The target was a Fis family transcriptional regulator from Gammaproteobacteria.

Target sequence: MRKSDKKLEKNIVLALTEACDDALKRYKGFEWLTHAVNFQCFPESLSIVCVFDTHESLVYTLADDKGDQLKASIEAKLLSFGIKAKGVKKRIVFDTEEACNTEHDGNWKRRLEGLQNAHHV

Starting minibinder sequence: SYFDPDLDELEVLRVYFFFRTIYVKYKDSKTMEEILEVFDERLEEGGSAYGLEDIDPKSLRRMFRKFLKVERSQ

Computed backbone of the complex, before any changes:
């Protein structure tokens, strides 16, 4: 990993920590988020998975503009840390602990590999 | 600080992020002991999602206890 990639990764983690703190306070059933990035294809490879506890919480969040507001808040936070990730809102995916438990026995490494590999090319 | 001195800056940030996902959600609804149970469960299920798989779980738990003491005193 290049020194510049490490610095960019640090700023991404800092921005997403703040975005996650805010989401935990604002969105019922929000649990955590994580990102994936390949710096050889940055910013297009930057993707984010937002995890809610249940399908019901996710459906509630997708209602009206709440889901779009969450995506916009993440993009805005990234920008405030100098991370210019054009189109990142299209690469924010919502998921649930419930689905991971049902489909992957709670194994997020396996589940995220499936989602994150879709952005490798 | 309460982080293991062997961690580099990026590792510290990832650990801090993980700690906050648990603390912020449960700080007002669970005891310290209950929060530690959530921590153990979350680390086992999803620690790799945060890039934490190369850090000793015992060290992470020790750091989290110290983190909780600091955050709860504020």
């Amino acid at each position: 990993m290049r020194k510049s990639d490490k610095k960019l990764e640090k700023n991404i983690v800092l921005a997403l920590t703040e975005a996650c703190d805010d989401a935990l306070k604002r969105y019922k059933g929000f649990e955590w988020l994580t990102h994936a990035v390949n710096f050889q294809c940055f910013p297009e490879s930057l993707s984010i998975v937002c995890v809610f506890d249940t399908h019901e919480s996710l459906v509630y969040t997708l209602a009206d503009d709440k889901g779009d507001q969450l995506k916009a808040s993440i993009e805005a936070k990234l920008l405030s840390f100098g991370i210019k990730a054009k189109g990142v809102k299209k690469r924010i995916v919502f998921d649930t602990e419930e689905a991971c438990n049902t489909e992957h026995d709670g194994n997020w490494k396996r589940r995220l590999e499936g989602l994150q590999n879709a952005h490798h090319v | 600080s309460y982080f293991d001195p062997d961690l580099d800056e990026l590792e510290v940030l990832r650990v801090y992020f993980f700690f906050r996902t648990i603390y912020v959600k449960y700080k007002d609804s669970k005891t310290m002991e209950e929060i530690l149970e959530v921590f153990d469960e979350r680390l086992e299920e999803g620690g790799s999602a945060y890039g934490l798989e190369d850090i000793d779980p015992k060290s992470l738990r020790r750091m989290f206890r110290k983190f909780l003491k600091v955050e709860r005193s504020q």

All structures and binding outcomes described here were predicted by computation, and none was measured in an experiment.

The first variant carried the swap A49K, in helix 2 of the binder, and its predicted affinity went down relative to the starting design. A49 had rested against target W32 and made a backbone hydrogen bond to target T34. The lysine kept the W32 contact, reached target W108 and formed a salt bridge with target E97, but the hydrogen bond was lost. A small residue that lets the backbone approach the target strand may be worth more here than the added side-chain contacts. The starting design remained the reference, the best design so far and the basis for the next swap.

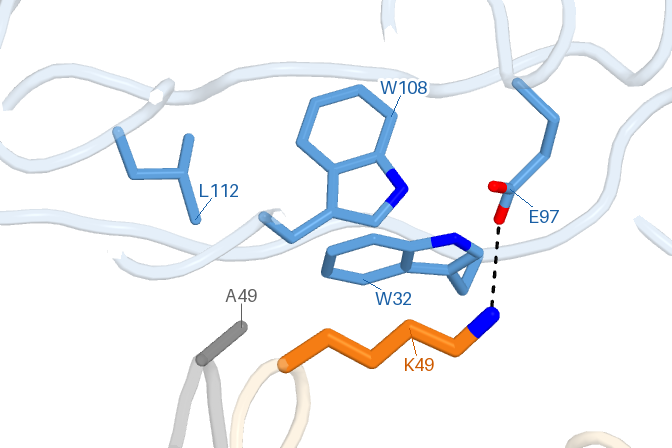
A49K beside target W32, E97, W108 and L112, with the old side chain in gray, the new one in orange and target residues in blue. Only one of the repeated predictions is pictured each time, with dashes for its possible hydrogen bonds; the text follows the consensus of the predictions, so the two can differ.

L10W, in helix 1, rendered the binder far less potent in the prediction. The leucine had lain against E9 and K10 on a target helix, whereas the tryptophan variant could not be placed on the target with confidence. The indole ring may have been too large for this space, although there were no reliable new contacts to confirm it.

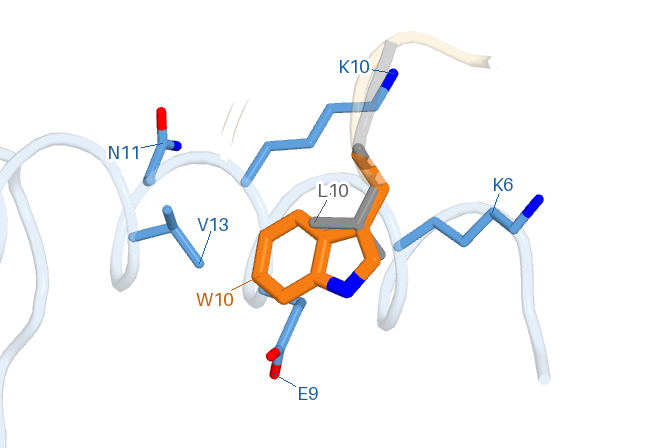
L10W, superimposed on the reference pose, with target K6, E9, K10, N11 and V13.

Carrying L10Q, the binder was expected to attach to the target far less firmly. No dependable binding mode replaced the one in which leucine met target E9 and K10. Glutamine is close to leucine in size but has a polar tip, so bulk alone could not account for both results. The position probably needed a nonpolar group fitted to the aliphatic stems of these charged target residues.

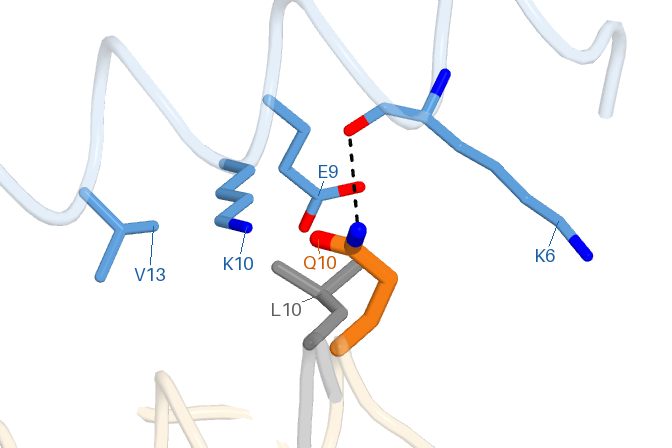
L10Q with target K6, E9, K10 and V13.

Predicted affinity for the R14M variant fell sharply. In the reference, R14 on helix 1 formed a salt bridge with target E9. Methionine retains much of the length of arginine but none of its charge, and with it the position of the binder became uncertain. The ion pair plausibly helped to anchor this end of the helix.

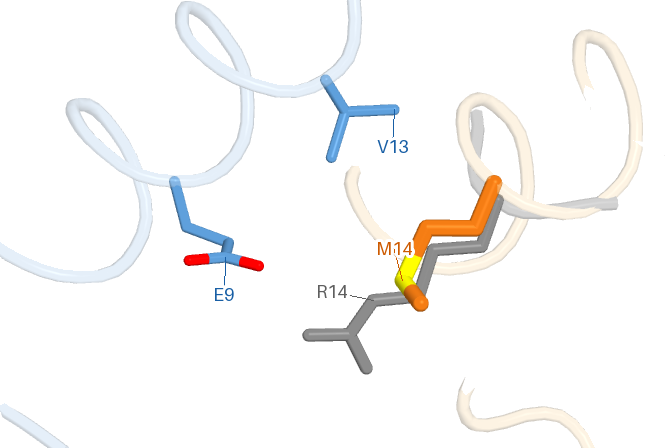
R14M, overlaid on the reference pose, with target E9 and V13.

R42N, in helix 2, made the binder much less potent in the computed comparison. The arginine had paired with E31 on a target strand, and the asparagine variant gave no trustworthy complex. A short, neutral amide presumably could neither reach that acidic part of the target nor complement its charge.

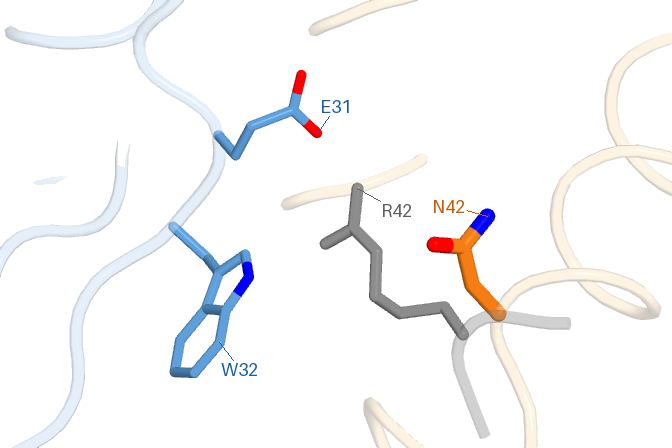
R42N with target E31 and W32.

With L13F in helix 1, the binder was predicted to attach more firmly. The phenylalanine lay against target K10 and L14, as the leucine had, and its broader ring may have covered their nonpolar portions more fully. Contacts also appeared elsewhere: binder F17 met target V13, and binder Y50 formed a hydrogen bond to the backbone of target L33. Some of the gain could therefore have come from a small adjustment in how the binder sat. The L13F variant became the reference.

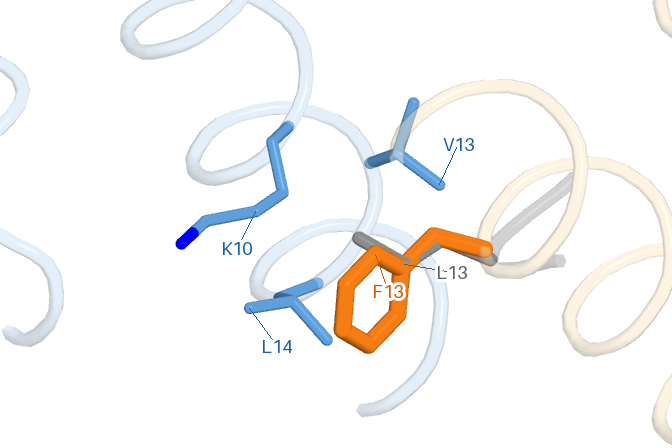
L13F with target K10, V13 and L14.

Computed affinity for the R42L variant dropped far below that of the new reference. In that reference, binder R42 only grazed target E31, W32 and E97, yet replacing it with leucine left the complex poorly defined. Such light contacts did not explain the size of the loss. One possibility was that a positive charge near the target glutamates mattered even without a steady salt bridge.

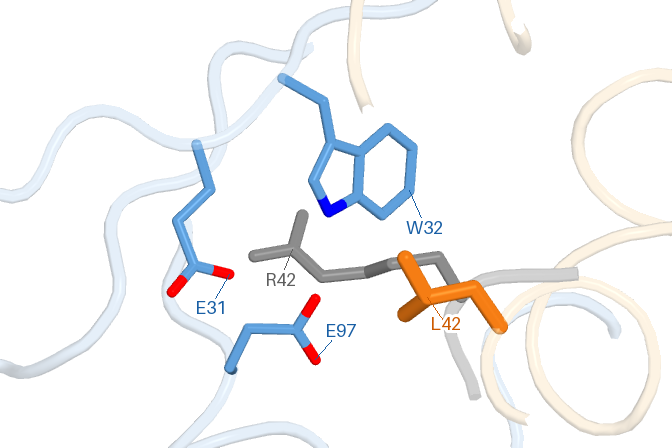
R42L with target E31, W32 and E97.

R42F left the binder far less potent, as modelled. An aromatic ring might in principle have stacked on target W32, which the arginine had brushed along with target E31 and E97, but no credible bound arrangement emerged. As with leucine, nonpolar surface seemed a poor substitute for the charged group.

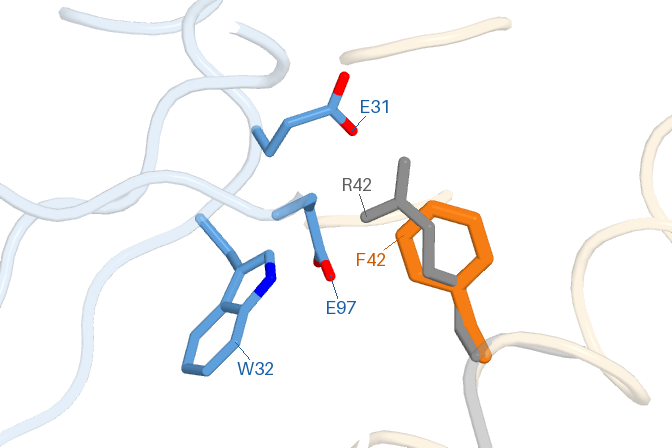
R42F, placed on the reference pose, with target E31, W32 and E97.

Bearing L10V, the binder was expected to hold the target much less firmly. L10 in the reference contacted target M1, E9 and K10, while the valine variant had no well-determined placement. Valine is nonpolar but shorter, and its β-branching suits a helix less well. Together with the tryptophan and glutamine results, this suggested that the site depended on the reach and shape of leucine as well as its hydrophobicity.

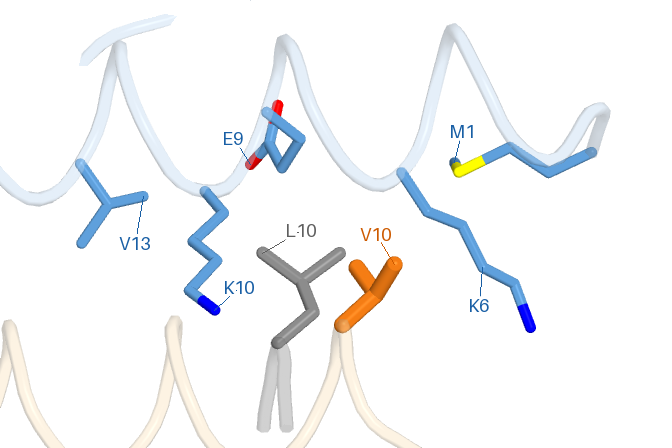
L10V with target M1, K6, E9, K10 and V13.

Predicted affinity for the R20K variant went down steeply. R20, on helix 1, had both leaned against target D21 and formed a salt bridge with it. Lysine preserved the positive charge, but the binder could no longer be located reliably on the target. Charge alone thus appeared insufficient, perhaps because the flat guanidinium group offers a carboxylate longer reach and a hydrogen-bonding geometry that an amine cannot reproduce.

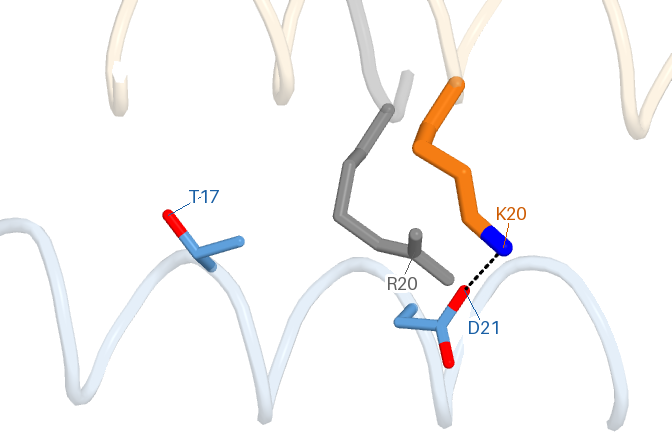
R20K with target T17 and D21.

R42Y rendered the binder far less potent at binding the target, according to the prediction. The marginal contacts of the arginine with target E31, W32 and E97 gave way to an unresolved binding mode. Adding a hydroxyl to the aromatic ring did not restore what arginine supplied, which was again consistent with a need for positive charge. The reference still carried L13F alone.

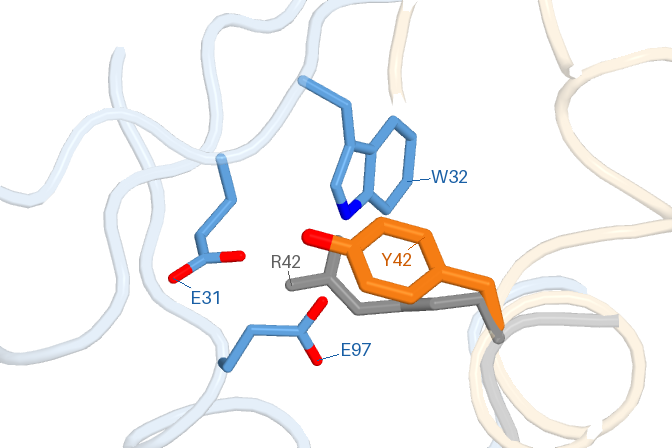
R42Y, superimposed on the reference pose, with target E31, W32 and E97.

Carrying Y50F in helix 2, the binder was modelled as attaching more firmly. The ring stayed against target W32, while removal of the hydroxyl eliminated the hydrogen bond to the backbone of target L33. Packing of binder F17 with target V13, and of binder A49 with target T34, was also lost, so the contacts did not account for the improvement. The hydroxyl may have cost more to strip of water than its hydrogen bond returned. Y50F was carried forward with L13F in the reference.

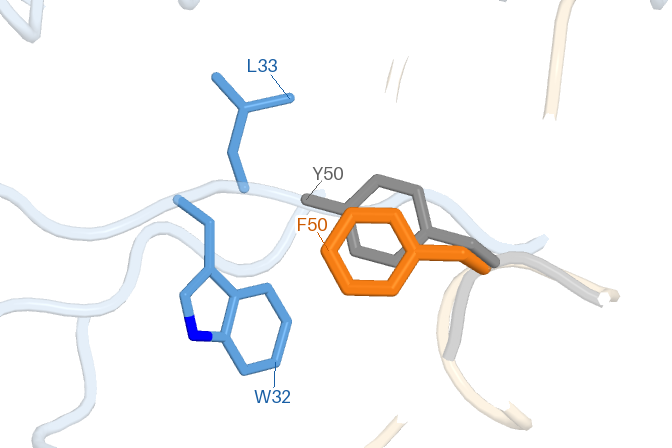
Y50F with target W32 and L33.

When R42N was made in this updated reference, predicted affinity again fell by a wide margin. Here the arginine had formed a salt bridge with target E31 and lain against target W32, and with asparagine there was once more no reliable bound structure. The phenylalanines at binder positions 13 and 50 had apparently not relieved the dependence on R42.

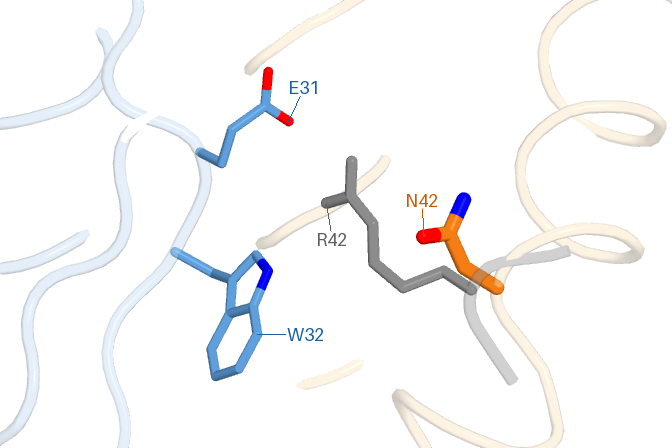
R42N, overlaid on the reference pose, with target E31 and W32.

G46I, in helix 2, made the binder far more potent in the prediction. Glycine had made only glancing contact with target W108, whereas isoleucine nestled against both target W32 and W108. The new side chain probably filled a nonpolar gap beside the indole rings, and replacing glycine may also have steadied the helix. Nearby, binder R42 switched its salt bridge from target E31 to E97, and binder E45 no longer sat close to the like charge of E97. On helix 1, F17 regained target V13, and R20 shifted its packing from target D21 to T17 while keeping its salt bridge. These rearrangements may have contributed as well. G46I joined L13F and Y50F in the reference.

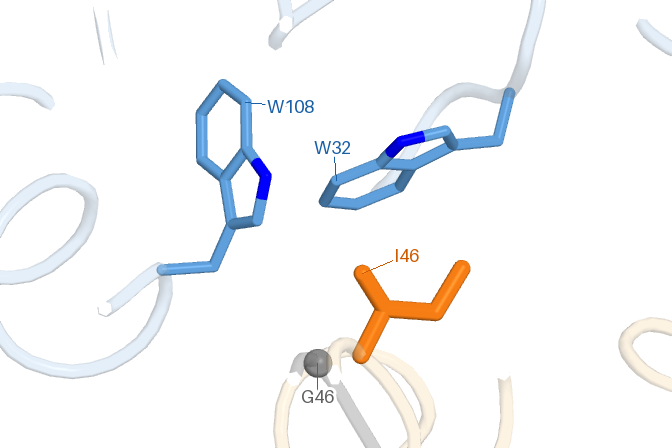
G46I with target W32 and W108.

With E45H in helix 2, the binder was expected to attach with about equal firmness. The glutamate had scarcely reached target W108. Histidine formed hydrogen bonds to target E97 and W108 and fitted against both of them and target G106. However, binder I46 lost its contact with W108, and binder K25 lost its hydrogen bond to the backbone of target F30. The gains and losses may have offset each other, and the swap was not retained.

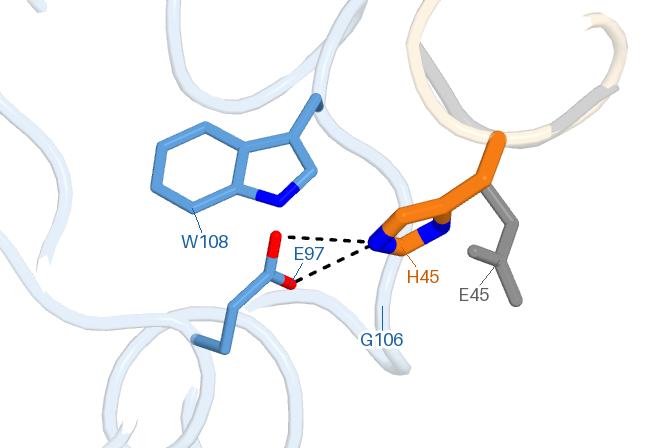
E45H with target E97, G106 and W108.

Predicted affinity for the S48P variant stayed about the same. The serine, in helix 2, had only skimmed target K109, and proline made no persistent contact with the target. Binder A49 lost its packing against target T34, with no evident net cost. Proline often disrupts a helix, but it seemed to be tolerated at this peripheral position. The reference was unchanged.

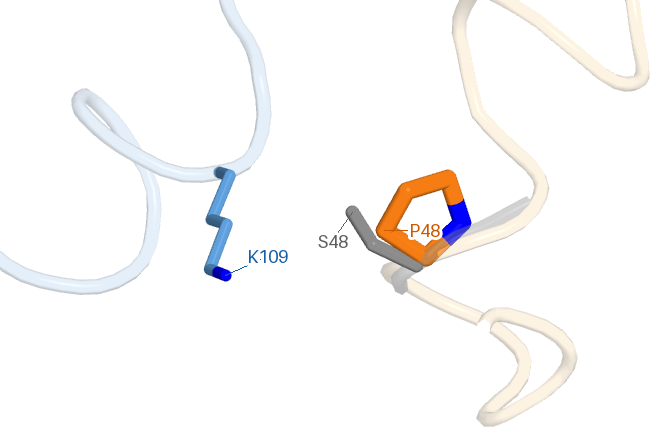
S48P with target K109.

The best design overall combined L13F, G46I and Y50F. It ranked far above the starting design in predicted binding, and its interface was modelled with confidence.

Final sequence: SYFDPDLDELEVFRVYFFFRTIYVKYKDSKTMEEILEVFDERLEEIGSAFGLEDIDPKSLRRMFRKFLKVERSQ

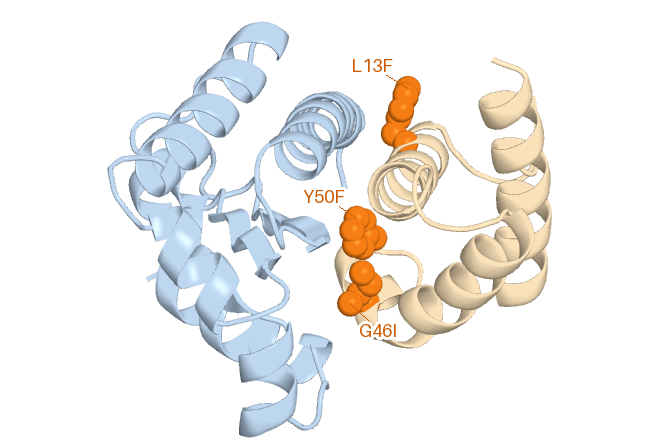
The whole final complex, with the target in pale blue, the binder in pale orange and the side chains that differ from the starting design as orange spheres.

Taken together, the predictions favored a binder whose helix 1 laid closely fitting nonpolar side chains along the target helix running from K6 to K25. Leucine was preferred at binder position 10, against target M1, K6, E9 and K10, and phenylalanine was preferred over leucine at position 13, against target K10 and L14. Arginines at binder positions 14 and 20 flanked this surface with salt bridges to target E9 and D21, respectively. Binder F17 sat among target V13, L16, T17, C20 and L33, with further packing from binder Y16, T21 and V24, while binder D8, E9 and K25 paired with target K6, K10 and E31, respectively. F17 and these supporting residues were not varied, so their roles were inferred from the modelled contacts alone.

On helix 2, the predictions favored nonpolar side chains around target W32: isoleucine at position 46, which also reached target W108 and gave the largest gain, phenylalanine at 50, and a small alanine at 49 with its backbone bonded to target T34. Arginine at binder position 42, near target E31 and E97, was strongly preferred over every replacement tried, even where its contacts looked slight. Binder positions 45 and 48 each accepted a swap without benefit. The changes to avoid, on these predictions, were a bulkier, shorter or polar residue at position 10, loss of the charge at 14 or 42, lysine at 20 or 49, and leaving position 46 without a side chain.